Q: The target is a group I intron-associated PD-(D/E)XK endonuclease from Paenibacillus.

Target sequence: MASESSNIGTHSELRVATALLANGYEVSKPFAPEVYDLSVRDPRNGEHFRVQVKTARYRERENRQPAWVIDARKSNGEAYTPEEAEYIAGVTEDGVYLIPNTGQIEYWARPDLIDSKWTRVEEAYQRQV

Starting nanobody, numbered sequentially along the chain: EVQLQASGGGLVQAGGSLRLSCAASGSLSGAKSVAWYRQSPGKERELVAKSQLFMRIYADSVKGRFTISNDAAKNTVDLQMNSLKPEDTAVYYCNAVLGPFPGDDGPPEDVWGQGTQVTVSS

Folding the sequences together gives this model.
Amino acid sequence: MASESSNIGTHSELRVATALLANGYEVSKPFAPEVYDLSVRDPRNGEHFRVQVKTARYRERENRQPAWVIDARKSNGEAYTPEEAEYIAGVTEDGVYLIPNTGQIEYWARPDLIDSKWTRVEEAYQRQV
Amino acid sequence: EVQLQASGGGLVQAGGSLRLSCAASGSLSGAKSVAWYRQSPGKERELVAKSQLFMRIYADSVKGRFTISNDAAKNTVDLQMNSLKPEDTAVYYCNAVLGPFPGDDGPPEDVWGQGTQVTVSS
């Protein structure tokens, strides 16, 4: 039986893949383990991007508004480099978000600013252009 | 501070093409989005095309005619405008939204360039 944490991570990855598919992207996952989770191709222009998926955590803070936090550390404690994955995908209760990988170990967004700070990927199927 | 400079406007006949370019004084590699907006006299500024990470978003009125593209080597964001119509006549502005910052849960920074006039004659 898979662990709950493994199921949550897999669910987040599928949610990101489903959202990208709903927006007309081609989505692949490498068979062999890689640093990134998903390879994404835009069939409209042929561009490719690699995406690392993270489940965001909702953090209550003393004397501050709560925030969504994405922990983008590798197992060795270092950040993913932009060359390893061009984007980080963050999964929250409210949606799927994309963030340019600037080499940070953490990404923070208040709920009232999340759509202005991060890019939402709509999960409902979108009409293709 | 990043500064944006739009160029490539001019006068063109209906059915013609133009290529606008937005040059940045600093790196755009970490930008949330870069975009082109336009404004006709007496109207509000409207989105024309946005490059949001690897996604491309277009106003309905320009879909299939306009293409936004990034050139990392030149640090520019271009707007290729084909099959131009008189209704496309406007001042075109480029925009970049910069962020996110480490540990910062605050708002991103909005940067605007000066406009470039596009005039399409019938």
């Amino acid at each position: 039986m898979a662990s709950e944490s493994s199921n949550i991570g897999t669910h987040s990855e599928l949610r990101v893949a489903t959202a990208l598919l709903a927006n007309g992207y081609e989505v692949s996952k490498p068979f062999a383990p890689e640093v990134y989770d998903l390879s994404v191709r835009d069939p409209r222009n042929g561009e490719h991007f690699r995406v690392q998926v993270k489940t965001a955590r909702y953090r209550e803070r003393e004397n501050r508004q709560p925030a969504w936090v994405i922990d983008a550390r590798k197992s060795n404690g270092e950040a993913y480099t932009p060359e390893e994955a061009e984007y980080i995908a963050g999964v929250t209760e409210d949606g799927v978000y994309l963030i340019p990988n600037t080499g940070q170990i953490e990404y923070w967004a208040r709920p009232d600013l999340i759509d202005s700070k991060w890019t939402r990927v709509e999960e409902a199927y979108q009409r293709q252009v | 501070e990043v500064q944006l400079q739009a160029s490539g406007g001019g006068l063109v006949q209906a059915g013609g093409s133009l290529r606008l370019s937005c040059a940045a004084s600093g790196s755009l590699s970490g930008a949330k989005s870069v975009a082109w907006y336009r404004q006709s006299p007496g109207k509000e500024r409207e989105l024309v095309a946005k490059s949001q990470l690897f996604m491309r978003i277009y106003a309905d009125s320009v879909k299939g005619r306009f293409t936004i593209s990034n050139d990392a080597a030149k640090n520019t964001v271009d707007l290729q405008m084909n099959s131009l119509k008189p209704e496309d006549t406007a001042v075109y502005y480029c925009n970049a939204v910069l962020g996110p910052f480490p540990g910062d849960d605050g708002p991103p920074e909005d940067v605007w360039g000066q406009g470039t006039q596009v005039t399409v004659s019938s």

All structures and binding effects here are computed predictions, and none has been tested experimentally.

What does Q52R+D104F do to the nanobody?

A: The pair is predicted to be deleterious. Originally, Q52 in CDR2 rests against target T119, and D104 in CDR3 makes a backbone hydrogen bond with target K117. The variant cannot be placed reliably on the target, so its contacts are unknown and neither substitution can be singled out.

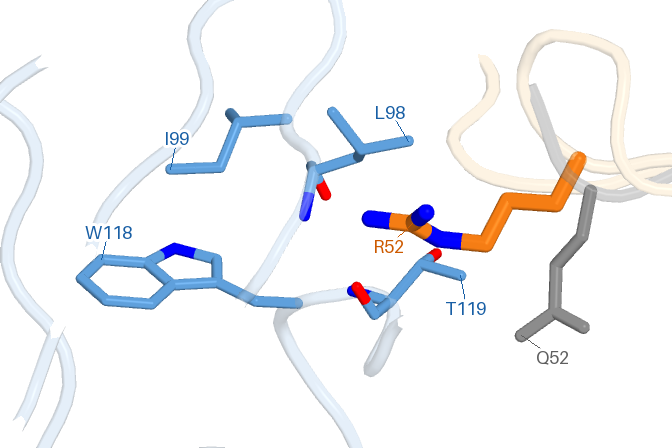
Q52R laid onto the earlier pose near target L98, I99, W118 and T119, with the old side chain gray, the new one orange and target residues blue. In every panel, a dashed line is a polar contact in that particular model; the description keeps to bonds found in a majority of the models.

Q: What about F101Y in CDR3?

A: It is predicted to be neutral. Both rings only graze target Q104, so the added hydroxyl seems to find no useful partner. The starting design remains the current lead.

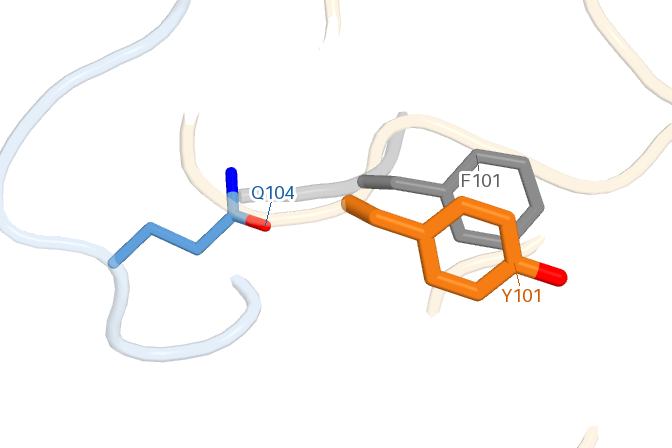
F101Y beside target Q104.

Q: How does K32N+R56K+D105Y fare?

A: This variant is predicted to bind more weakly. In the current lead, K32 in CDR1 hydrogen-bonds to the backbone of target D115, S116 and W118. R56 forms a salt bridge with target E47, and D105 with target R61 and R64. No dependable pose emerges after the change. Disturbing these charged anchors together probably costs too much, though their shares are unclear.

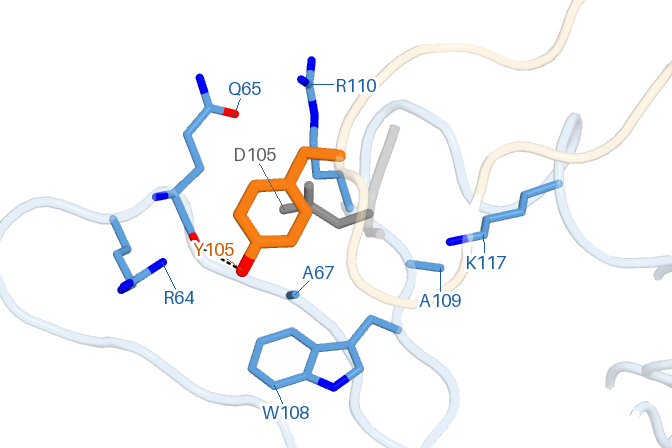
D105Y among target residues including R64, W108, R110 and K117.

Q: And Q52E?

A: It is predicted to be strongly beneficial and becomes the current lead. Glutamate keeps glutamine's contact with target T119 and adds a hydrogen bond to it, while binder F54 loses touch with target V40. The two side chains are nearly the same size, so the gain plausibly comes from the carboxylate being a better hydrogen-bond acceptor.

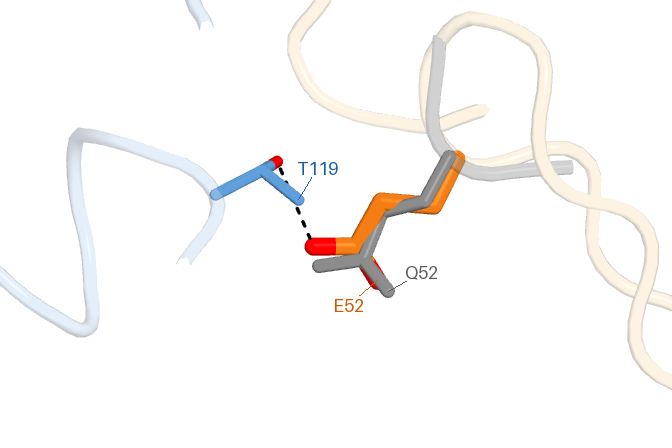
Q52E next to target T119.

Q: What happens with A31M+D104Q+G106E?

A: Weaker binding is predicted. Q104 only brushes target K117, losing the backbone hydrogen bond that D104 made. M31 and E106 find no stable partners, where the smaller originals lightly touched target P100 and target L113 and K117, respectively. The nanobody also shifts, with its M55 leaving target T119 for N23 and L98. No single substitution can be blamed.

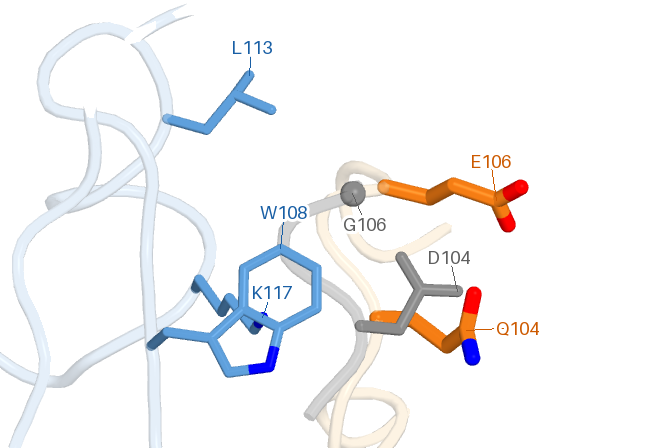
D104Q and G106E near target W108, L113 and K117.

Q: What does F101Y+D104P do?

A: The predicted effect is neutral, so the current lead stands. P104 lies against target R61 and W108 and bonds backbone to backbone with target R110. D104's backbone hydrogen bond to target K117 goes, but binder Y101 and G103 now make such bonds. Binder D105 gains a salt bridge to target R110 while leaving W108 and A109. Gains and losses appear to cancel.

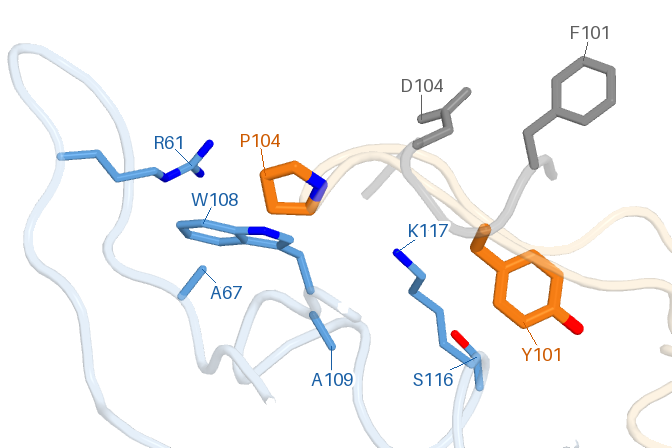
D104P and F101Y near target R61, W108 and K117, with the old binder laid onto the new pose.

Q: How about G103N?

A: It is predicted to be deleterious. Glycine only skims target E106 and W108, whereas asparagine hydrogen-bonds to target Q104. However, the pose moves, and binder K32, L53 and M55 lose their packing against target W118, I99 and T119, respectively. The new bond apparently does not repay that disruption.

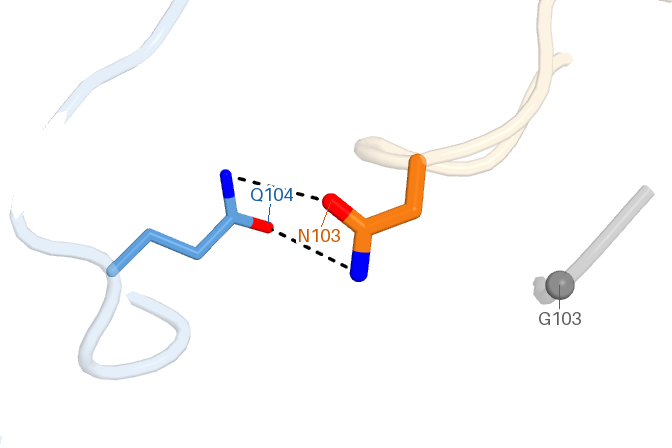
G103N beside target Q104, with the old binder laid onto the new pose.

Q: What comes of R56K+F101Y+D104P?

A: No real change in binding is predicted, and the current lead stays. P104 again meets target R61, W108 and R110, while Y101 makes only glancing contacts. K56 loses arginine's salt bridge to target E47. Since F101Y+D104P was also neutral without R56K, that bridge seems dispensable here.

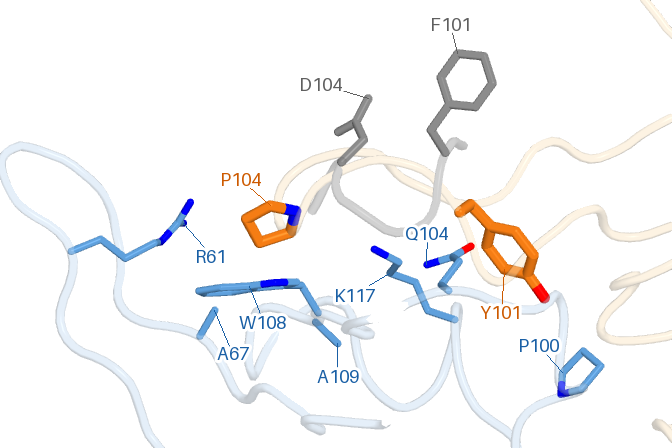
D104P and F101Y near target R61, Q104, W108 and K117, with the old binder laid onto the new pose.

Q: And G106K in CDR3?

A: The variant is predicted to bind more weakly. Glycine sits lightly against target L113 and K117, but lysine holds no lasting contact. The pose shifts much as it did in the trial containing G106E. With both charges accompanying a loss, the loop may need glycine's small size or backbone freedom here.

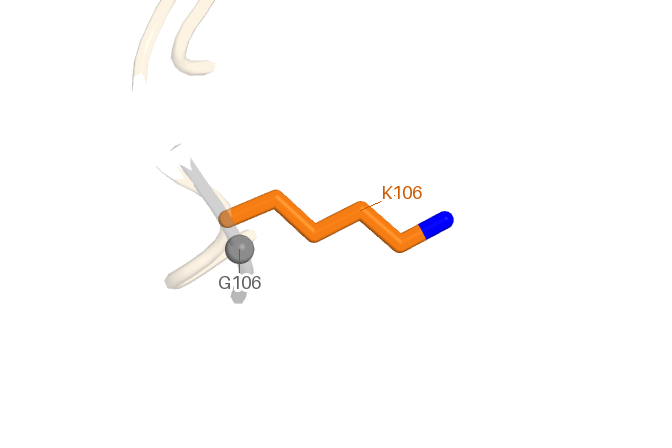
G106K, with the old binder laid onto the new pose and no target residue close enough to draw.

Q: What does F101Y+G103D+D104P give?

A: It is predicted to be beneficial, and all three substitutions enter the current lead. Y101 goes from grazing target K117 to nestling against target I99, P100, Y107 and W118, with a backbone-to-backbone bond to W108. D103 takes over the backbone hydrogen bond to target K117, and P104 meets target R61, W108 and R110 as before.

Because F101Y+D104P alone was neutral, G103D makes the difference in this setting, perhaps by helping the loop seat the tyrosine. It need not help without its partners.

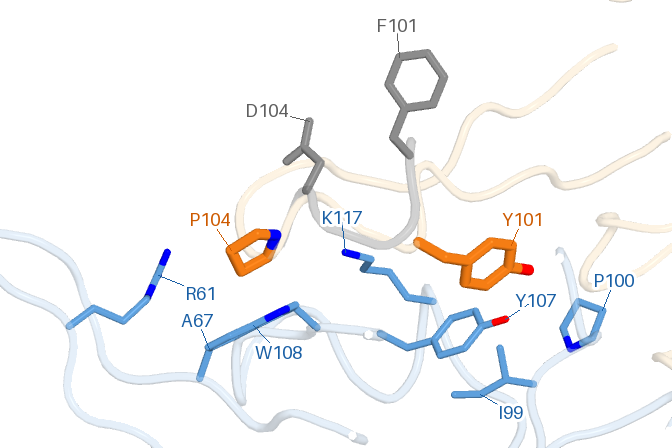
D104P and F101Y among target residues including R61, I99, P100, Y107 and W108.

Q: How does M55F+G99P turn out?

A: Tighter binding is predicted, making this the current lead. M55 in CDR2 leaned on target Y25, and F55 extends that contact to target L98, T119 and V121. A broad aromatic ring plausibly covers this largely nonpolar patch better.

Position 99 has no persistent target contact either way, but proline could stiffen CDR3, where the backbone bond to target K117 passes from D103 to P104. The two contributions cannot be separated.

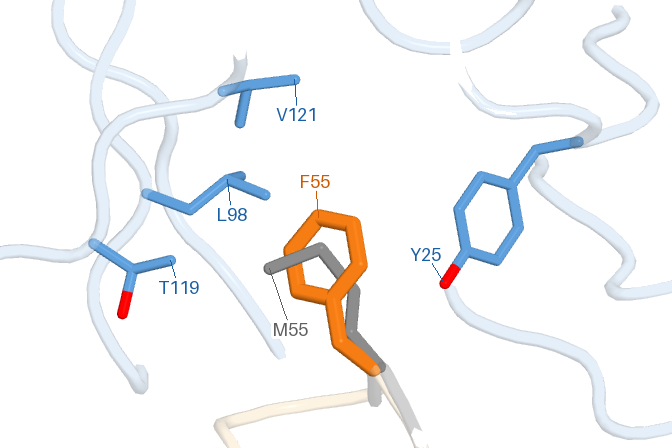
M55F with target Y25, L98, T119 and V121.

Q: What about F54P+P102S?

A: The pair is predicted to be strongly deleterious. F54 sits among target L20, Y25, F49, Y87 and L98. Proline gains a backbone hydrogen bond to target Y25 and reaches V121, but gives up L20, F49 and Y87. Neighboring binder L53 also loses target L98 and I99. Binder position 102 has no stable contact before or after, so the underfilled hydrophobic pocket is the likelier cause.

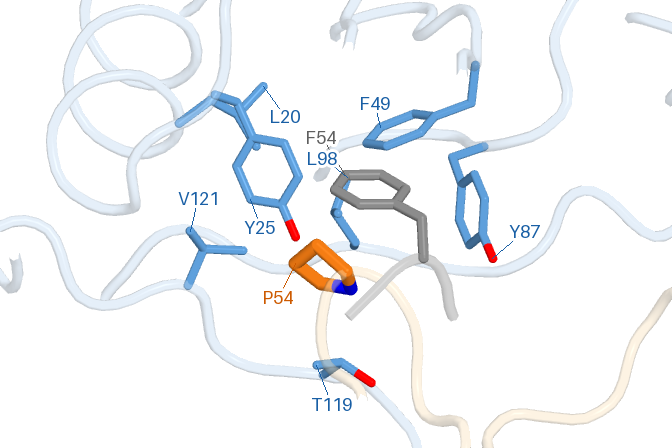
F54P among target residues including L20, Y25, F49, Y87 and L98.

Q: And F54P+R56K?

A: Much weaker binding is predicted. K56 preserves the salt bridge to target E47, but P54 again misses target L20 and Y87, and binder L53 comes away from target L98, I99 and P100. Since R56K was tolerated earlier, the two large losses point to F54P.

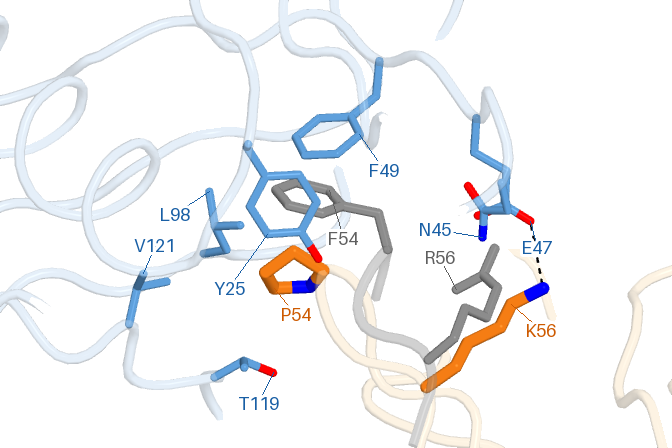
F54P and R56K near target Y25, E47, F49 and L98.

Q: What does G30Y+L53F do?

A: It is predicted to be highly deleterious. Y30 in CDR1 makes firmer contact with target T102 than glycine did. F53, however, keeps only target Y87 and L98, losing leucine's contacts with I99, P100 and T119. Binder F54 also loses target Y87, and F55 loses target L98. A rigid ring may fit poorly where branched leucine fits well, although G30Y could share the blame.

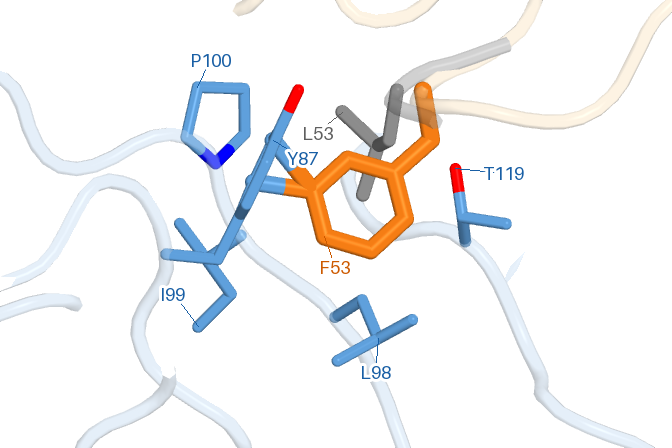
L53F with target Y87, L98, I99, P100 and T119.

Q: How does A31L+K32Q compare?

A: This variant is predicted to bind far more weakly. L31, like alanine, only grazes target P100. Q32 hydrogen-bonds to target T119 in place of lysine's bonds to the backbone of target D115, S116 and W118, and the pose shifts. Lysine's charged tip suits a cluster of backbone carbonyls, so its loss is the probable cause, though it is not tested alone.

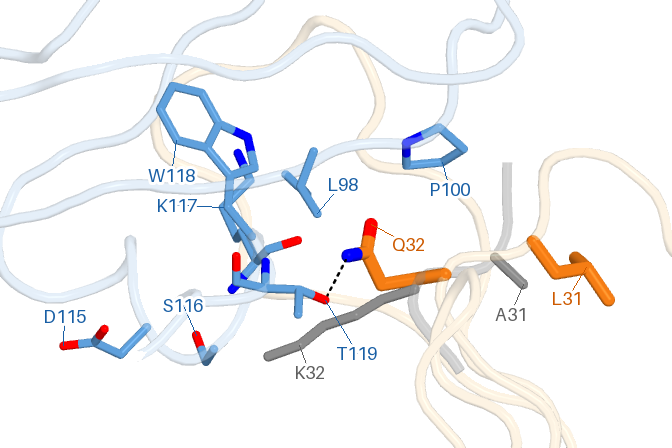
K32Q and A31L near target P100, D115, S116, W118 and T119.

Q: What happens with G30H+P108R?

A: A strongly deleterious effect is predicted. H30 gains contact with target T102. In CDR3, P108 lay against target S116 and K117, whereas arginine scarcely reaches S116, and binder P100 loses target K117 too. Arginine may disturb the loop's shape or be repelled by that lysine. Still, both trials with a ring at position 30 fare badly, so G30H may contribute.

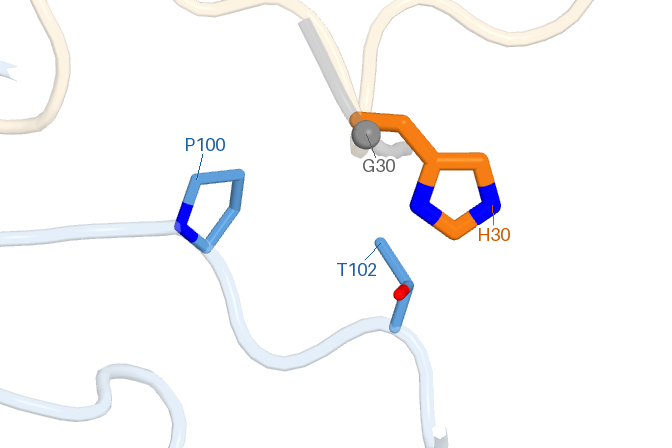
G30H near target P100 and T102.

Q: And F54L+P100I+D105K?

A: The combination is predicted to bind more weakly. L54 keeps most of phenylalanine's pocket contacts and adds a backbone bond to target Y25, but no longer reaches target L20. I100 loosens proline's contact with target K117. K105 makes a backbone hydrogen bond with target R110 but loses aspartate's salt bridge to target R61, placing a positive charge near arginines. Any of these could account for the loss.

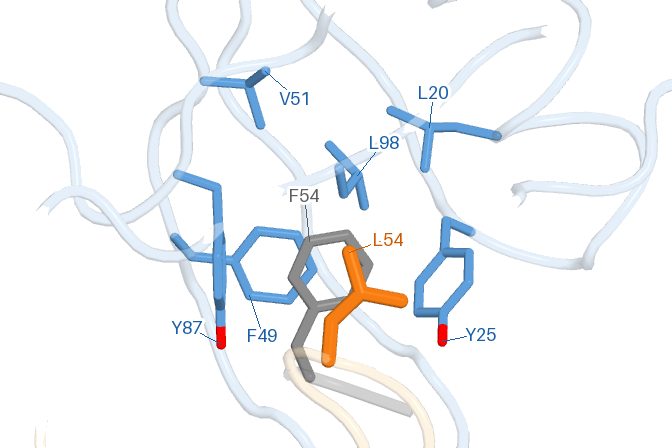
F54L among target residues including L20, Y25, F49, Y87 and L98.

Q: What about S29A in CDR1?

A: It is predicted to be neutral, leaving the current lead in place. Serine and alanine both just skim target P100 and T102, which suggests the hydroxyl contributes little.

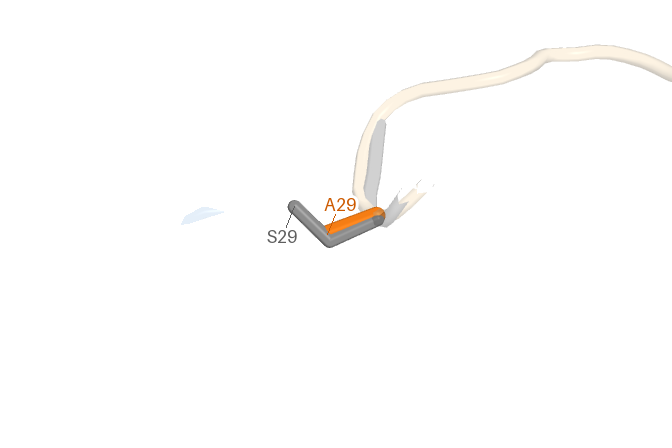
S29A, with no target residue close enough to draw.

Q: Which design is best overall?

A: The one carrying Q52E+M55F+G99P+F101Y+G103D+D104P. It is predicted to bind much more tightly than the starting nanobody, and its interface is modeled with confidence.

Its sequence is: EVQLQASGGGLVQAGGSLRLSCAASGSLSGAKSVAWYRQSPGKERELVAKSELFFRIYADSVKGRFTISNDAAKNTVDLQMNSLKPEDTAVYYCNAVLPPYPDPDGPPEDVWGQGTQVTVSS

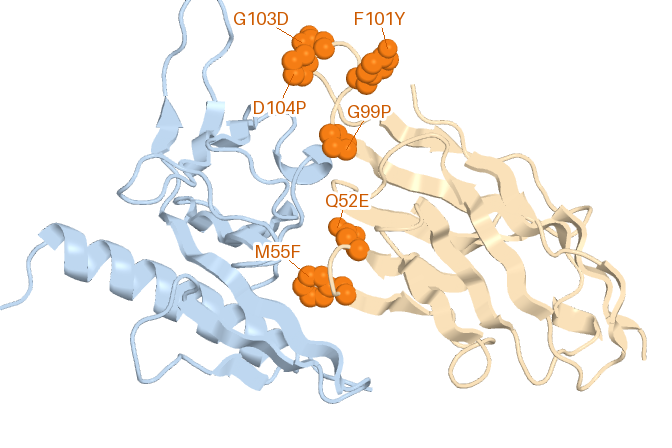
The final complex, with the target pale blue, the binder pale orange and the side chains that differ from the start shown as orange spheres.

Q: What does this target want from a binder?

A: The predictions favor a hydrophobic CDR2 held by polar anchors. Binder L53 supplies a branched side chain against target Y87, L98, I99 and P100. F54 supplies a ring large enough to reach target L20 as well as Y25, F49 and Y87, and F55 covers target Y25, L98 and V121.

The clearest single gain is glutamate at binder position 52, hydrogen-bonded to target T119. Lysine is favored at 32 for the backbone of target D115, S116 and W118, and aspartate at 105 for target R61. Position 56, by target E47, appears to accept arginine or lysine.

In CDR3, the predictions favor Y101, D103 and P104 as a set, glycine at 106, and prolines at 100 and 108 against target K117. They disfavor added positive charge in this loop and a smaller side chain at 54. Variants with rings at 30 or 53, or without K32, also fare poorly, though those substitutions appear only in combination. A new hydrogen bond is not favored when it comes at the expense of the existing packing.